User: What chemical problem does this site on the DUF1508 domain-containing protein from Mycobacteriaceae pose for a nanobody?

Reply: It is a helix mixing small hydrophobic side chains with acidic ones, flanked by loops. A binder has to cover the greasy patches without burying charges unpaired. Structures here are computed, as is every verdict on whether binding rises, falls or holds.

User: These are the sequences, with the nanobody numbered sequentially.

Target: MRLKGAKHVDYAMKCNKWYKLRPGDYTFTTWVGDDQLTYRVVRQQDGWLLSRKVAGAGLLILGAPAKTLSEAQAVAEADAEVGL

Starting nanobody, the first template: QVQLVESGGGSAQPGGSLRLSCAVSGSTFSIVFMGWFRQAPGKQRELVARIASRGDGTNYADSVKGRFTISRDNGWNTVYLQSNSLKPEDSAVYYCNVILTNSSGGYAAAYWGQGTQVTVSS

Computed backbone of the complex, before any changes:
Amino acid sequence: MRLKGAKHVDYAMKCNKWYKLRPGDYTFTTWVGDDQLTYRVVRQQDGWLLSRKVAGAGLLILGAPAKTLSEAQAVAEADAEVGL
Amino acid sequence: QVQLVESGGGSAQPGGSLRLSCAVSGSTFSIVFMGWFRQAPGKQRELVARIASRGDGTNYADSVKGRFTISRDNGWNTVYLQSNSLKPEDSAVYYCNVILTNSSGGYAAAYWGQGTQVTVSS
């Protein structure tokens, strides 16, 4: 069995890959090559803030808050396709 | 059909400047991010600079902070990278990258330019 699929950036069609930590707080963990990426989308007063953490590195804020949860999640998935 | 057209690469002396441009066409989707990545031979591709469409999100690699400036035109069709105080370590192929969403925000996709070479003499 080949293990490549778990590290491939083909995540656009996965259903419910986001885990709800609590109301307004979602996380999604994936792999790009050997690097583990964790995305977090948090509801704030002015929208949904997307951040990314690479294992062993600091947190990166990915732009201004998105208007909807779906947009923030879609952007995170596209960012994972871009990679590091 | 989305197309990204890069220009402005080439050769420079240490301490010199280049201005990279990337024009985006063929999309009805909204741009979320525009930016530049680079890849030198034998190295992983790395972020250089990225600008968010919503006005207040710029991110720079530590290695270029203070030397490179990312900007965009008013129509969000073109992103620029003003690359000052160039060093031999900046030599790489520079790739334009965009993330687009549809108008409802349910889909996003990443697109890449063909790459433009920047070479800084040692």

What does R50->K + R54->W do to the nanobody? In CDR2, R50 forms a salt bridge with target D79, while R54 forms one with target E71 and rests on A64.

Reply: The variant is predicted to bind worse, and has no reliable pose. Lysine keeps the charge with less reach, whereas tryptophan loses it, so either substitution could disturb an ion pair.

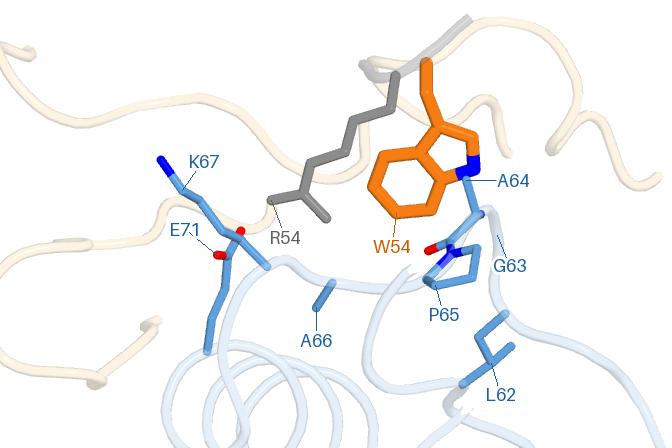
R54->W near target A64 and E71, with the old side chain gray, the new one orange and target residues blue. Throughout, dashed lines are the polar contacts of just the one model drawn; the text counts only contacts that most of the models share.

User: And A110->P? This CDR3 alanine only grazes target A78 and V82.

Reply: On this template it scores far below alanine. No dependable pose emerges, and such slight original contacts don't explain the drop.

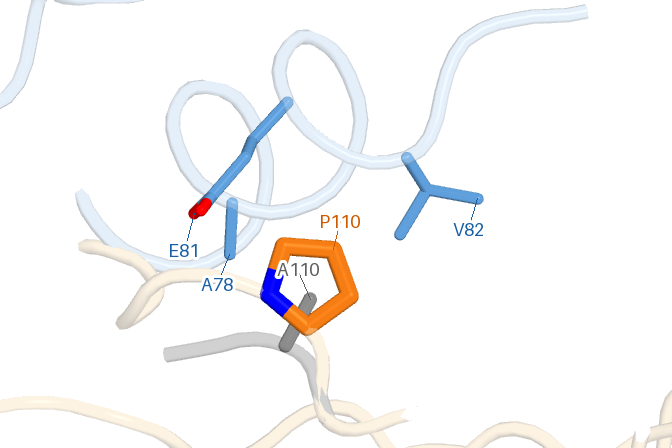
A110->P overlaid on the template's pose, near target A78, E81 and V82.

User: What about R50->H, at the salt bridge to target D79?

Reply: It is predicted to bind far worse, with its placement uncertain. Histidine is shorter and mostly neutral, so it probably cannot replace arginine opposite the aspartate.

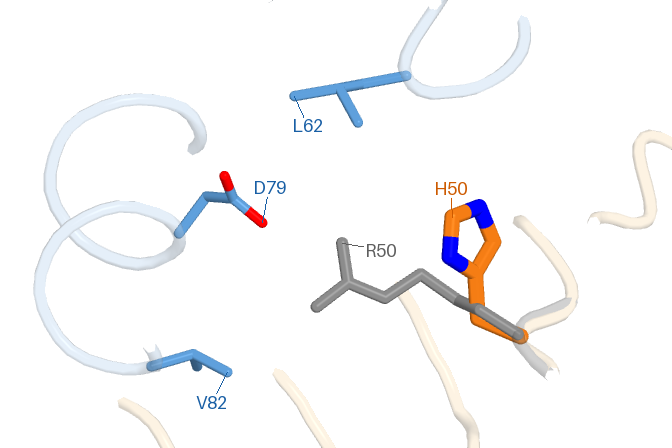
R50->H overlaid on the template's pose, near target L62, D79 and V82.

User: How does F33->K + I99->A fare? F33 in CDR1 lies against target L62, and I99 in CDR3 against target A78, D79 and V82.

Reply: It scores far below the template and finds no clear pose. A charge beside leucine and a cavity over the helix are both plausible costs, but they can't be separated.

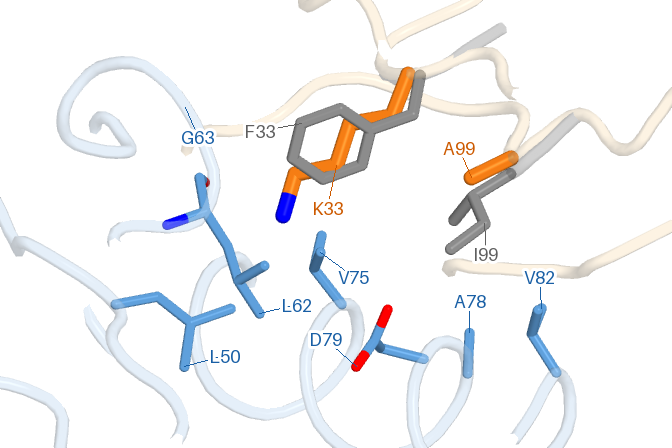
F33->K + I99->A overlaid on the template's pose, near target L62, A78 and V82.

User: Next is N97->H + A110->E. N97 in CDR3 touches target V82, and A110 brushes A78 and V82.

Reply: Predicted binding is far worse, and the pose is unresolved. Glutamate might be repelled by target E81, or histidine might crowd the valine.

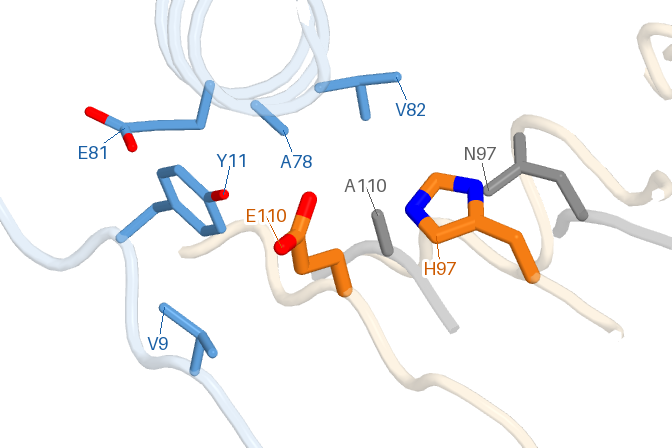
N97->H + A110->E near target A78, E81 and V82.

User: What of A108->P, where the CDR3 alanine sits against target A74 and V75?

Reply: This scores below the template, without a trustworthy pose. Proline restricts the backbone and removes its amide hydrogen, which may distort this close approach to the helix.

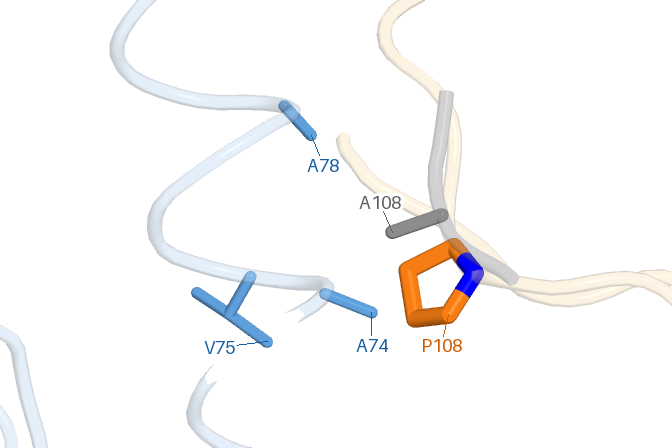
A108->P near target A74, V75 and A78.

User: And I99->Y, at the contact with target A78, D79 and V82?

Reply: The variant is predicted to bind far worse. Its pose is uncertain, but the ring is probably too large for the space isoleucine fills.

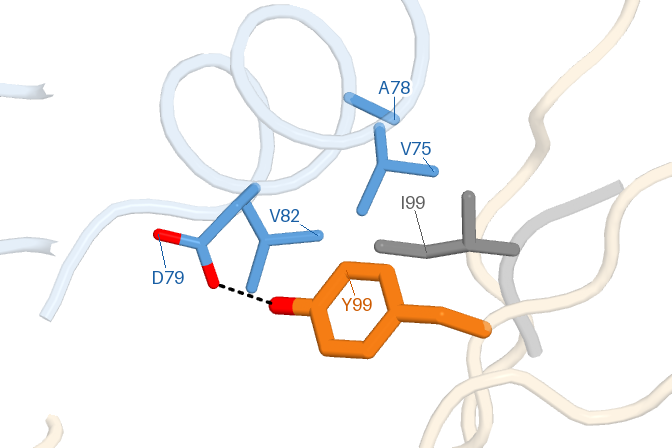
I99->Y near target A78, D79 and V82.

User: What about I99->V + G105->N? Besides that same helix contact, this involves CDR3's G105, whose backbone hydrogen-bonds to the backbone of target E71.

Reply: It scores below the template, and no placement is convincing. Valine may underfill the space, or asparagine may alter the loop's turn.

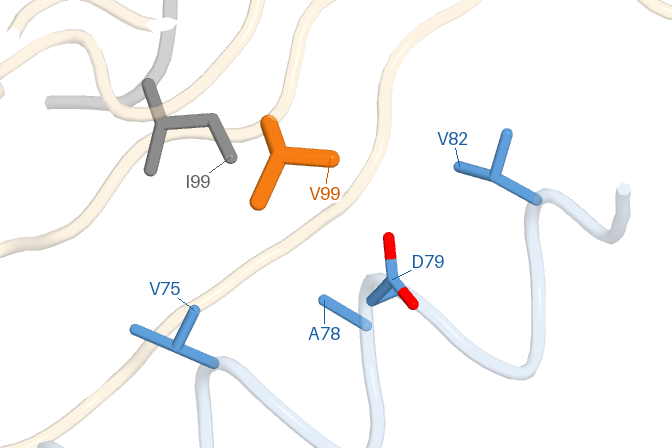
I99->V near target V75, A78, D79 and V82.

User: G57 in CDR2 makes no lasting target contact. What does G57->R do?

Reply: It is predicted to bind far worse, with no settled pose. The contacts offer no explanation, though the loop may rely on glycine's flexibility.

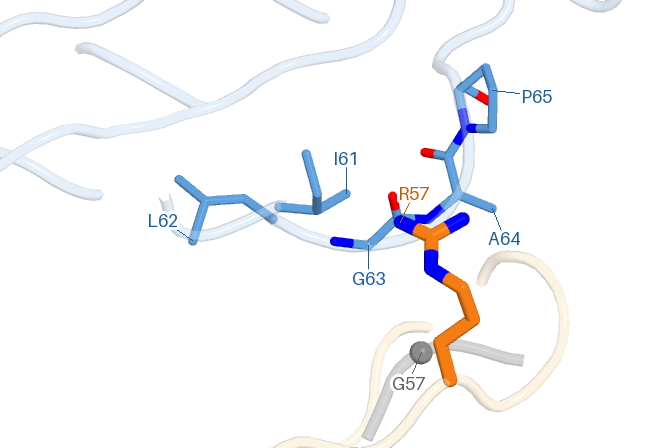
G57->R overlaid on the template's pose, near target I61 to P65.

User: How about F33->I + G105->S, changing the contact with target L62 and the backbone bond to target E71?

Reply: It scores about level with the template, which stays. I33 still meets L62, while S105 has no persistent contact. That suggests an aliphatic side chain can serve at 33 and the backbone bond is dispensable.

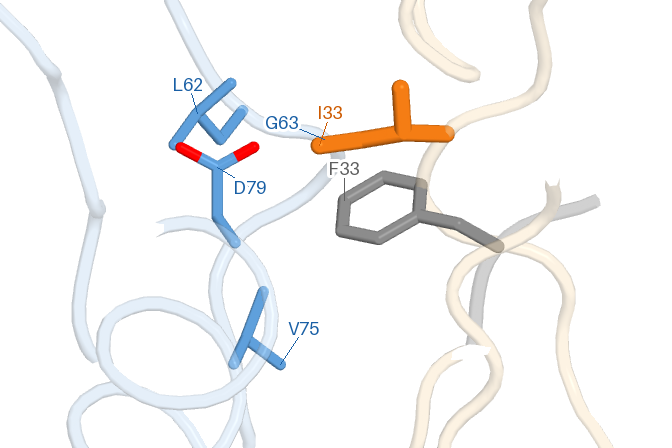
F33->I near target L62, V75 and D79.

User: And D56->R, at a CDR2 position with no stable target contact?

Reply: This scores far below the template and lacks a credible pose. No lost contact accounts for it, although reversing a charge near the binder's R54 might unsettle the loop.

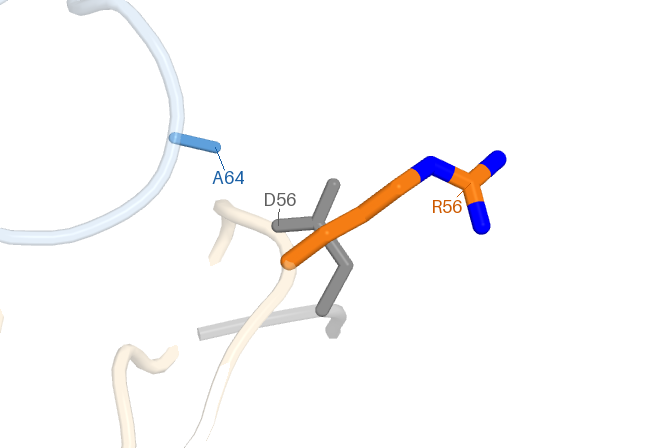
D56->R overlaid on the template's pose, near target A64.

User: What does T101->Y do? This CDR3 threonine leans on target E71.

Reply: It is predicted to bind far better and becomes the template. Y101 covers both E71 and A74 on the target, and the binder's R54 gains a hydrogen bond to the backbone of target P65. The broad ring probably buries more helix surface and may help seat CDR2.

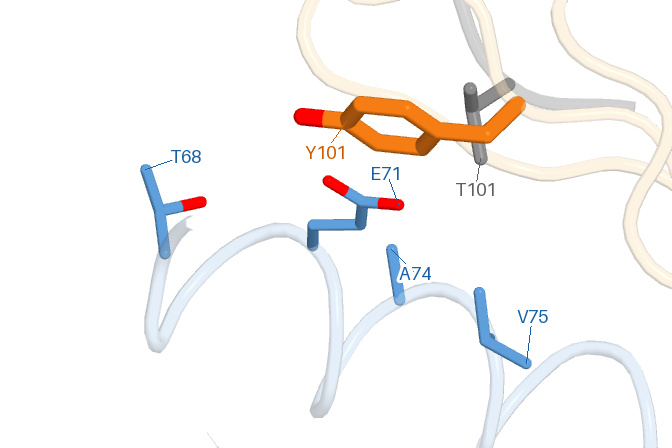
T101->Y near target E71, A74 and V75.

User: Next is F33->L + R50->Y. F33 now touches target L62 and V75, and R50 pairs with target D79 while lying near the like-charged target R52.

Reply: The variant scores far below the new template, with no reliable pose. Losing the salt bridge is the likelier cause, given the histidine result and the apparent tolerance of isoleucine at 33, but leucine may contribute.

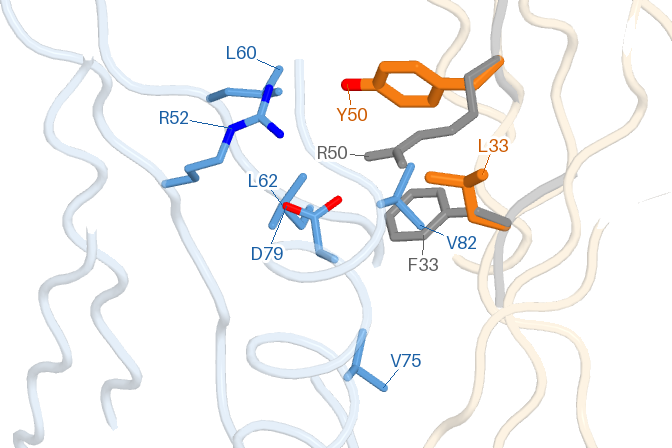
F33->L + R50->Y overlaid on the template's pose, near target R52, L62 and D79.

User: What about T28->G, at a CDR1 position with no regular target contact?

Reply: Predicted binding is essentially unchanged, and the substitution isn't kept. Glycine makes no contact either, consistent with a position outside the interface. The binder's R54 stops resting on target A64, at no evident cost.

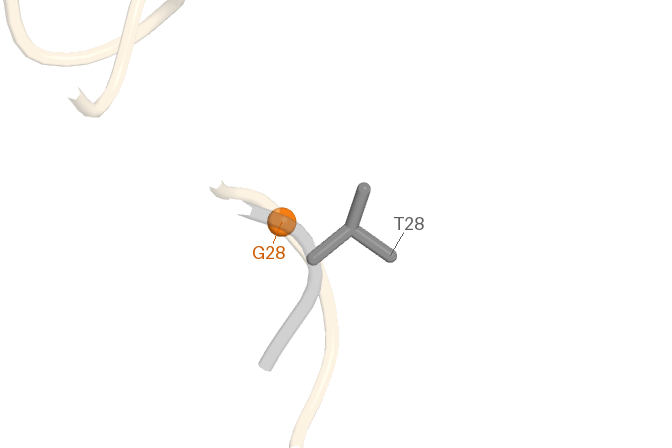
T28->G, with no target residue close enough to be drawn.

User: And A52->I + A110->P? A52 in CDR2 just reaches target G63, and A110 skims target A78 and V82.

Reply: The pair scores above the template and is carried forward. I52 fits against target L62 and G63, P110 against target E81 and V82, and the binder's F33 gains contact with target D79. Both larger side chains plausibly fill gaps, but neither can take sole credit. Proline alone scored far below the starting design, so its effect seems to depend on Y101, I52 or both.

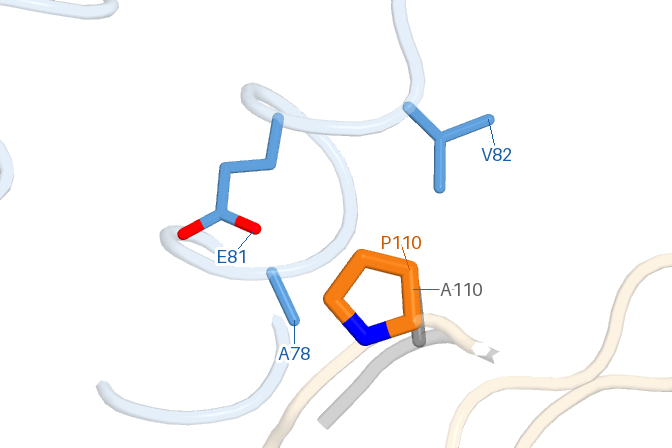
A110->P near target A78, E81 and V82.

User: How does V32->A + R54->W fare? V32 in CDR1 touches target V75. R54 rests on target A64 and A66, hydrogen-bonds to the backbones of A64 and P65, and pairs with E71.

Reply: It is predicted to bind far worse. A32 still reaches V75, and W54 lies against target L49, G63, A64 and P65, but the polar bonds are gone. The binder's Y101 also shifts from target E71 and A74 to V75. The new packing apparently cannot replace arginine's network, though alanine may share the blame.

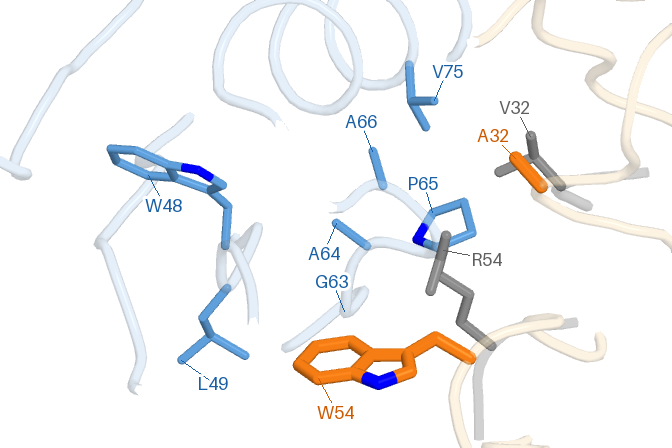
V32->A + R54->W near target L49, A64, P65 and V75.

User: What about F33->S + A108->G? F33 spans target L62, V75 and D79, and A108 meets target A74 and V75.

Reply: It scores far below the template, with no clear pose. Both substitutions remove nonpolar surface, so either could leave this patch poorly covered.

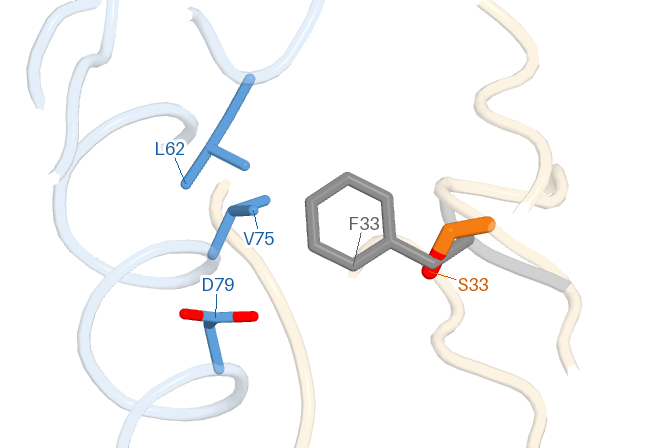
F33->S overlaid on the template's pose, near target L62, V75 and D79.

User: And R54->Q, at the arginine linking the target's A64 to A66 loop with E71?

Reply: Predicted binding is far worse. Glutamine only brushes A64, and the salt bridge and hydrogen bonds disappear. This isolates position 54 and suggests that it needs arginine's length and charge.

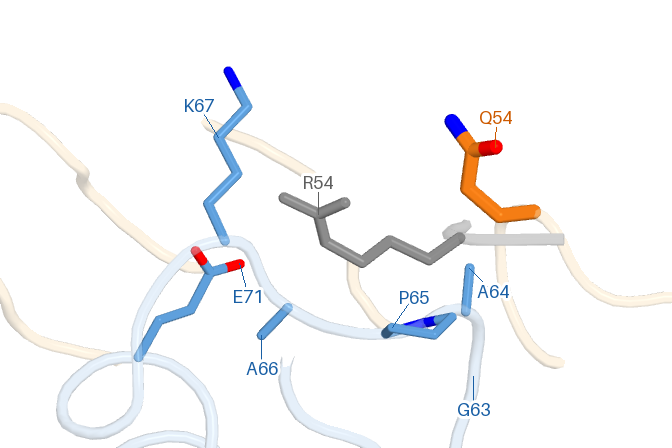
R54->Q near target A64, P65, A66 and E71.

User: What does R54->Q + G57->D do, changing that arginine along with the glycine that has no lasting contact?

Reply: It also scores far below the template. Q54 rests on target A64, while D57 makes no steady contact, so nothing appears to replace the lost polar bonds.

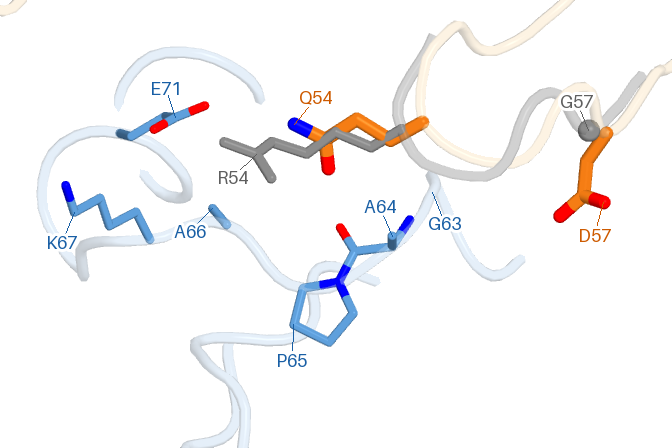
R54->Q + G57->D near target A64, P65 and E71.

User: Which design comes out best?

Reply: The one carrying A52->I + T101->Y + A110->P. It is predicted to bind far better than the start, with moderate confidence in the modelled interface.

Its sequence: QVQLVESGGGSAQPGGSLRLSCAVSGSTFSIVFMGWFRQAPGKQRELVARIISRGDGTNYADSVKGRFTISRDNGWNTVYLQSNSLKPEDSAVYYCNVILYNSSGGYAAPYWGQGTQVTVSS

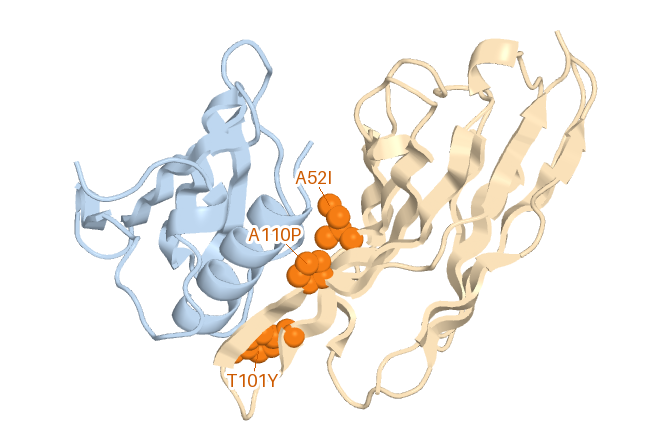
The whole final complex, with the target pale blue, the binder pale orange and side chains that differ from the start as orange spheres.

User: So what does this target want from a binder?

Reply: The predictions favor two arginines around a snug nonpolar core. The binder's R50 pairs with target D79, and its R54 links target E71 to the neighboring loop's backbone. Every variant replacing either scores lower.

Along the helix, they favor tyrosine at binder position 101, over target E71 and A74, and isoleucine at 99, over target A78 and V82. The binder's V32 and A108 cover target V75, while its F37, N97 and W112 surround target V82, whose backbone hydrogen-bonds to binder R45. Target L62 suits a sizeable hydrophobic side chain at binder position 33. Isoleucine at 52 and proline at 110 are favored together, with Y101 present.

The predictions argue against tyrosine at 99, proline at 108 and arginine at 56 or 57. Less certainly, because these substitutions come paired, they disfavor polar residues at 33, smaller ones at 99 and glutamate at 110.